The starting design is a 65-residue minibinder that rests two helices against a mostly helical patch of the ribonuclease VapC.

Target sequence: MKYVVDANIILSGLIADSMTRRLLVELEDGLLTPAYVYDEIGAYTEMVSEKAGLSPVGVEELIELLFERIDVVPRPVVLDSLQEAARIMRNTDPDDAVYLAAAIERDAHLWSDDSDYDEQDAVPVARTDDIVERFEQQISEL

Starting binder sequence: QNEEEDREIMRRHLIRALKRYKELKEEGDEDDEELEDFEIFIKVLRKFTGNEEEFDRLYKYFIDN

On the binder's first helix, Asp6, Ile9, Met10 and His13 together cover target Arg75, Pro76 and Leu79. On the second, Phe38, Ile40, Phe41 and Val44 lie across target Leu82, Gln83, Arg90 and Pro94, while Phe48 sits among target Tyr36, Arg75, Val78, Leu79, Leu82 and Val98. Salt bridges join binder Asp37 to target Arg90 and binder Lys47 to target Asp95.

All structures and changes in binding described here are computed, not measured. Each mutant is compared with the parent sequence, meaning the best design so far.

Q: Would D37Y with V44L leave the binder holding the target any differently from the parent sequence?

A: Yes, more weakly, by prediction. Binder Tyr37 lies against target Arg87 and Arg90 and hydrogen-bonds to the latter, but gives up the salt bridge. Leu44 meets target Leu82 and Pro94 as valine does, while binder Ile40 and Lys47 lose their packing against target Pro94 and Asp95, respectively. Either lost charge or added bulk could be responsible, and neither replacement is kept.

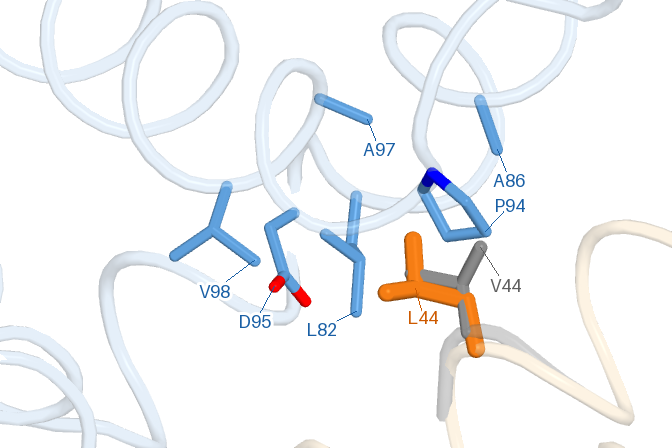
V44L near target Leu82 and Pro94, with the old side chain gray, the new one orange and target residues blue. The close-ups each come from a single predicted structure, whose polar contacts are dashed; the text follows the consensus of the predictions, so the two can differ.

Q: How would binding shift if the binder took on D37S?

A: It would likely weaken. The short, neutral serine only grazes target Arg87 and cannot form aspartate's salt bridge to Arg90. This suggests that the charge pair is useful in the starting design, and Asp37 stays.

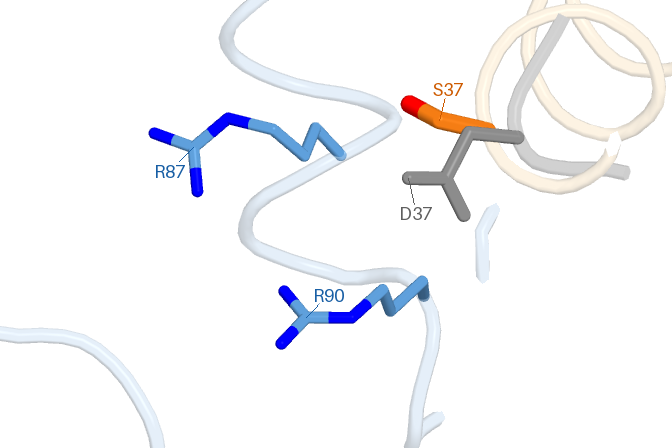
D37S beside target Arg87 and Arg90.

Q: Is the mutant with F41Y and V44W expected to keep, gain or lose binding?

A: It is likely to lose binding, and is set aside. Binder Tyr41 retains phenylalanine's contacts with target Leu82 and Gln83. Trp44 leaves target Leu82 and spreads over Ala86, Met89, Arg90, Pro94 and Ala97, but binder Ile40 and Lys47 again lose packing, and Phe48 trades target Arg75 for Pro94. The large indole may gain its contacts by displacing its neighbours.

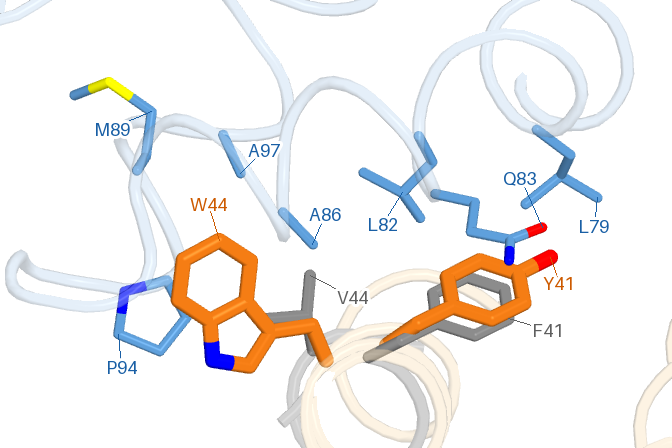
V44W and F41Y among target Leu82, Gln83, Ala86, Met89 and Pro94.

Q: Does L45D tend to improve or spoil predicted binding?

A: It spoils it badly, so leucine stays. Both side chains only brush target Leu79 and Leu82, and the contacts alone do not explain the loss. A plausible cause is the cost of stripping water from a carboxylate beside these hydrophobic residues.

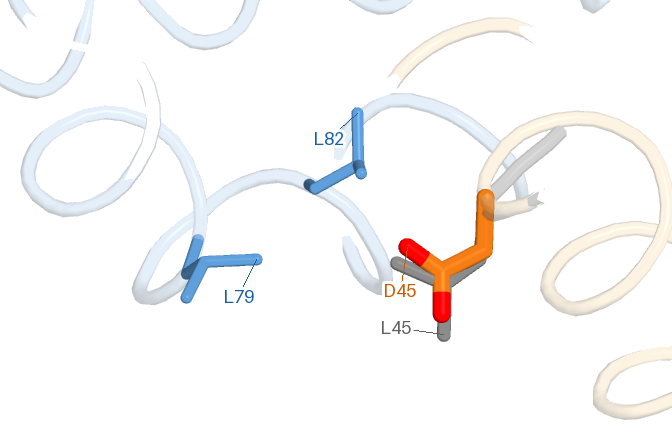
L45D next to target Leu79 and Leu82.

Q: Which label fits the prediction for M10Q with G50S: beneficial, detrimental or neutral?

A: Strongly detrimental. In the parent sequence, Met10 rests on target Arg75, Pro76 and Leu79, and the loop residue Gly50 skims target Asp39 and Arg75. The mutant cannot be placed reliably on the target and is dropped. Losing either a nonpolar contact or glycine's flexibility might account for this.

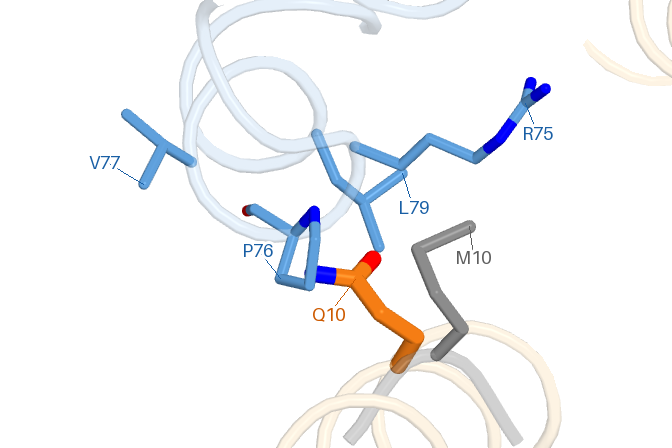
M10Q near target Arg75, Pro76 and Leu79, with the mutant laid onto the earlier design's pose.

Q: Would I40L with V44G change how tightly the binder is predicted to hold?

A: Yes, it would hold far more weakly. Binder Leu40 keeps target Arg90 but loses Pro94, and Gly44 has no side chain to reach Leu82 or Pro94. Binder Phe48 also slips from target Arg75, Val78 and Leu79 toward Asp95. Glycine may both leave a gap and loosen the helix, though its effect is not isolated. Neither replacement goes forward.

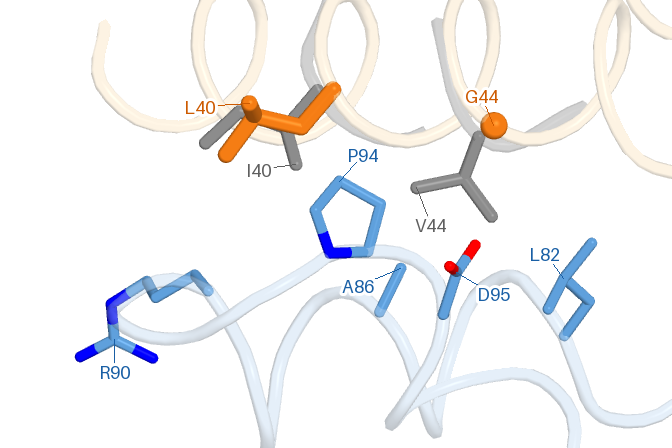
I40L and V44G facing target Leu82, Arg90 and Pro94.

Q: How would binding respond to L45K with F48Q?

A: It would probably weaken, so the parent sequence stands. Binder Gln48 keeps the backbone hydrogen bond to target Arg75 and adds one to that residue's backbone, but no longer packs against Tyr36, Arg75 or Leu79. Lys45, like leucine, only skirts target Leu79 and Leu82. Polar groups may suit this greasy patch poorly, but the two effects cannot be separated.

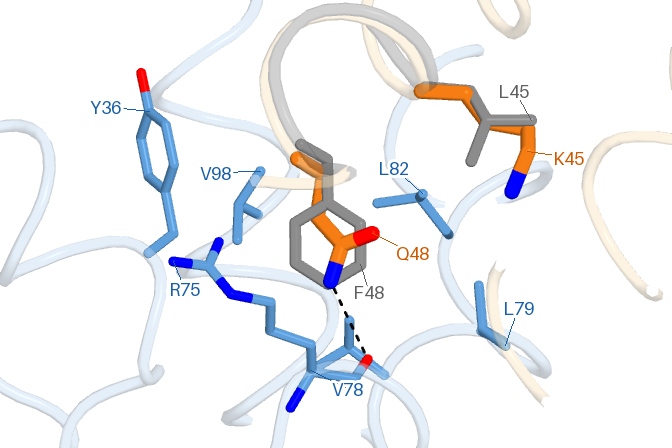
F48Q and L45K among target Tyr36, Arg75, Leu79 and Leu82.

Q: Should the mutant carrying D37P and L45V be expected to keep, gain or lose binding?

A: It is likely to lose a great deal, and is discarded. Binder Pro37 touches target Arg87 and Arg90 without a salt bridge. Val45 settles against target Leu79, while binder Phe48 loses its packing on target Arg75, Val78 and Leu79. Proline lacks a backbone NH and valine is a modest helix former, so the second helix may also suffer.

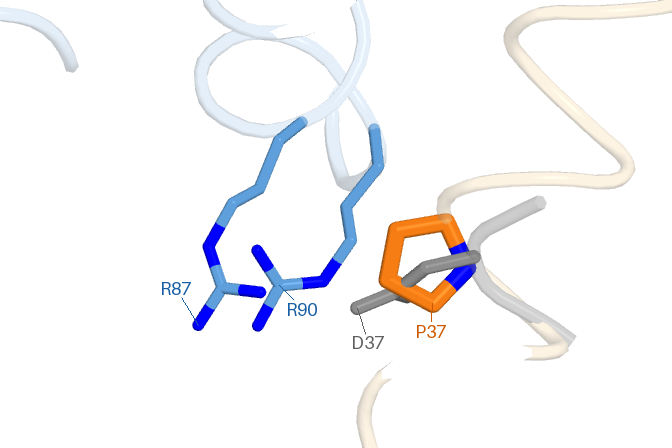
D37P beside target Arg87 and Arg90.

Q: Does F48A tend to improve or spoil modelled binding?

A: It tends to improve it, and this mutant becomes the parent sequence. Binder Ala48 only grazes target Tyr36, Arg75, Leu82 and Val98, giving up the ring's broad packing and the backbone hydrogen bond. Meanwhile, binder Leu45 comes to rest on target Leu82. The contacts do not fully explain the gain, but removing the ring may let the helix seat more comfortably.

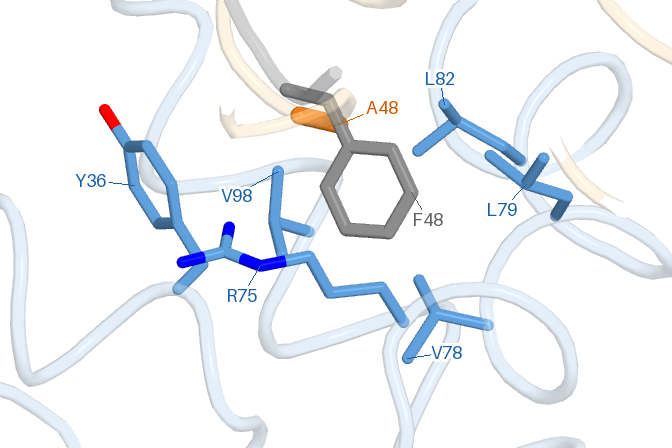
F48A among target Tyr36, Arg75, Leu82 and Val98.

Q: Is D6E with T49V predicted to be beneficial, detrimental or neutral?

A: Neutral. Binder Glu6 preserves aspartate's charge and its contact with target Pro76, and Val49 has as little to do with target Arg75 as threonine does. Neither is adopted.

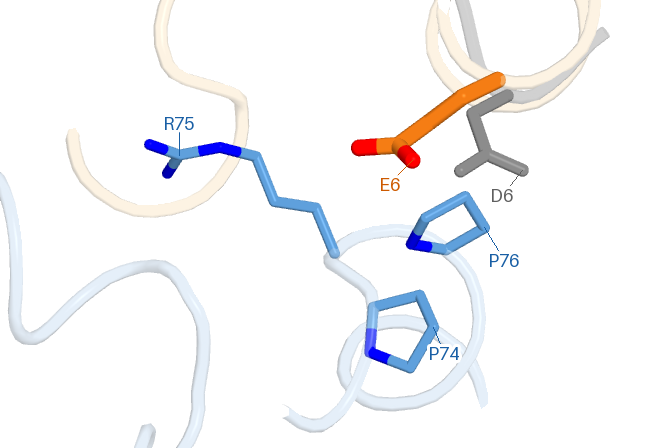
D6E near target Pro74, Arg75 and Pro76.

Q: Would E39K make the binder bind any differently from the parent sequence?

A: No, essentially no differently in the prediction. Binder position 39 has no lasting contact with the target before or after, which probably explains why reversing its charge matters so little. Glu39 remains.

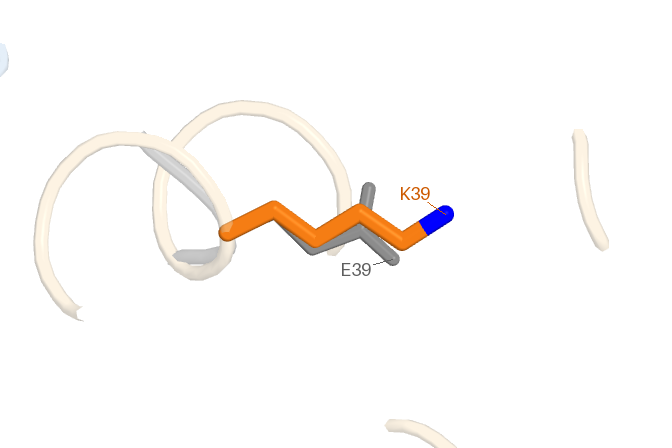
E39K, with no target residue close enough to draw.

Q: How would binding shift with R20Q?

A: It would probably not shift. Neither arginine nor glutamine engages the target steadily from this spot on the binder's first helix, and Arg20 is retained.

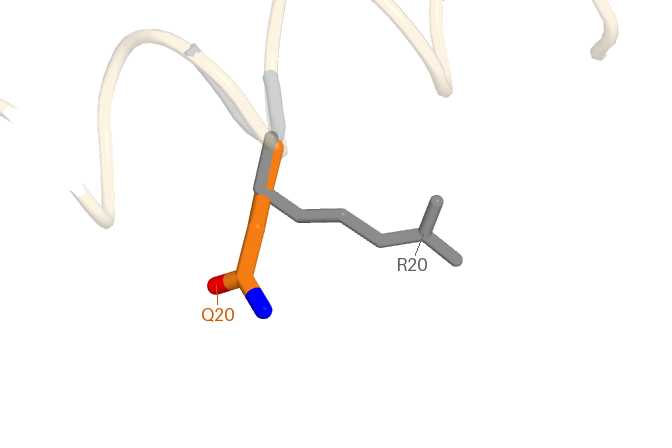
R20Q, with no target residue within drawing range.

Q: Is the mutant with D6E and T49S expected to keep, gain or lose binding?

A: It is likely to keep it. Binder Glu6 again lies on target Pro76, and Ser49 matches threonine's glancing contact with target Arg75. The parent sequence is unchanged.

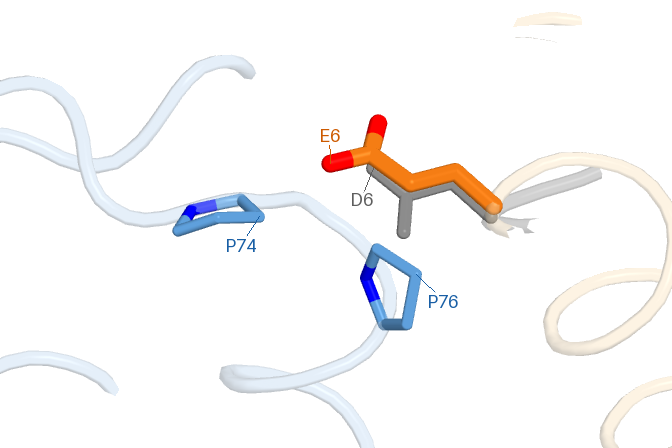
D6E beside target Pro74 and Pro76.

Q: Do Q1M and D6Q together tend to improve or spoil predicted binding?

A: They tend to improve it, and both enter the parent sequence. Binder Gln6 reaches target Pro74 as well as Pro76, and Met1 brushes target Pro76 and Val77, where Gln1 has no steady contact. Binder His13 gains a hydrogen bond to target Asp80, although Met10 comes off Pro76. A neutral amide may suit the proline rings better than an acid, but neither replacement is tested alone.

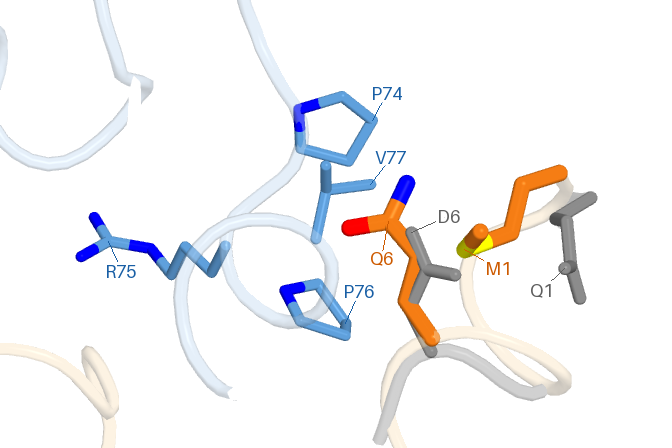
D6Q and Q1M near target Pro74, Pro76 and Val77.

Q: Which label suits the computed effect of D37K with G50L: beneficial, detrimental or neutral?

A: Severely detrimental. The mutant has no dependable position on the target and is rejected. In the current parent sequence, Asp37 only skims target Arg87 and Arg90, so a broken salt bridge is not the explanation. Lysine may be repelled by those arginines, or leucine may strain the binder loop where Gly50 lightly touches target Asp39 and Arg75.

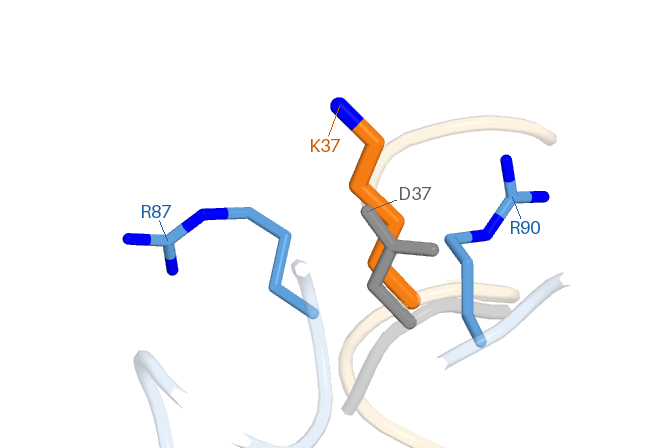
D37K beside target Arg87 and Arg90.

Q: Would T49I leave predicted binding any different?

A: No, essentially no different. Binder Ile49, like threonine, scarcely reaches target Arg75. Elsewhere, binder Met10 regains target Pro76, Lys47 meets target Tyr36, and the Ala48 backbone hydrogen-bonds to target Arg75. These additions bring no clear benefit, so Thr49 stays.

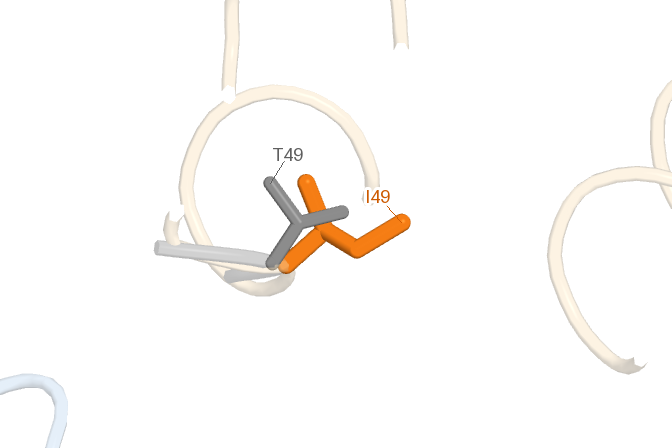
T49I, with no target residue near enough to show.

Q: How would binding shift if the binder took on Y21F?

A: It would probably stay level. Removing the hydroxyl leaves binder position 21 still without steady target contact, and the replacement is not kept.

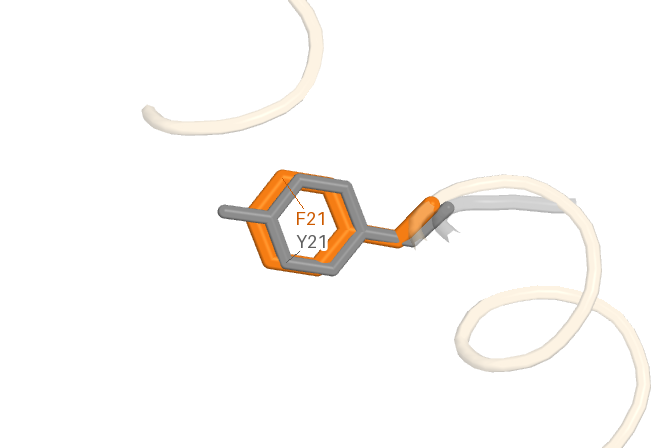
Y21F, with no target residue close enough to appear.

The best design overall carries Q1M, D6Q and F48A. It is predicted to bind far better than the starting design, with a confidently modelled interface.

Final binder sequence: MNEEEQREIMRRHLIRALKRYKELKEEGDEDDEELEDFEIFIKVLRKATGNEEEFDRLYKYFIDN

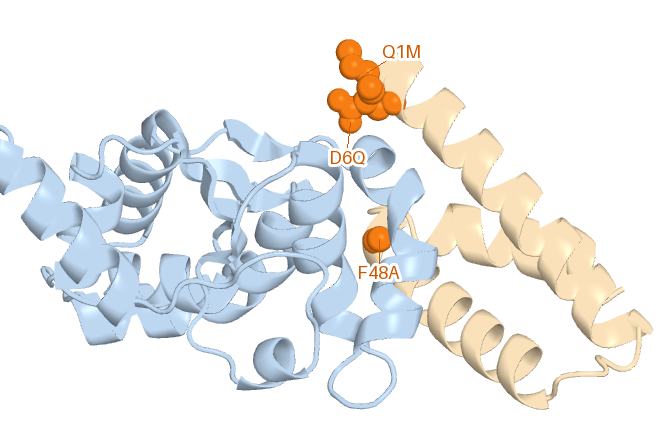
The whole final complex, with the target pale blue, the binder pale orange and the side chains changed by Q1M, D6Q and F48A as orange spheres.

Against this target, the predictions favor a largely nonpolar binder face with a few polar partners. On the first helix, Gln6, Ile9 and Met10 cover target Pro74, Arg75, Pro76 and Leu79, and His13 hydrogen-bonds to target Asp80. Neutral Gln6 is favored at least in company with Met1. On the second helix, aromatic Phe38 and Phe41 and aliphatic Val44 and Leu45 cover target Leu82, Gln83 and Pro94, while Lys47 pairs with target Asp95. Alanine is preferred to phenylalanine at binder position 48, and aspartate remains the favored choice at 37, near the target's arginines. Binder positions 20, 21, 39 and 49 tolerate the replacements tried.

The predictions argue most directly against an acid at binder position 45 and serine at 37. On the less certain evidence of paired replacements, they also discourage lysine at 45, glycine or larger side chains than valine at 44, proline or lysine at 37, glutamine at 10, and replacing Gly50.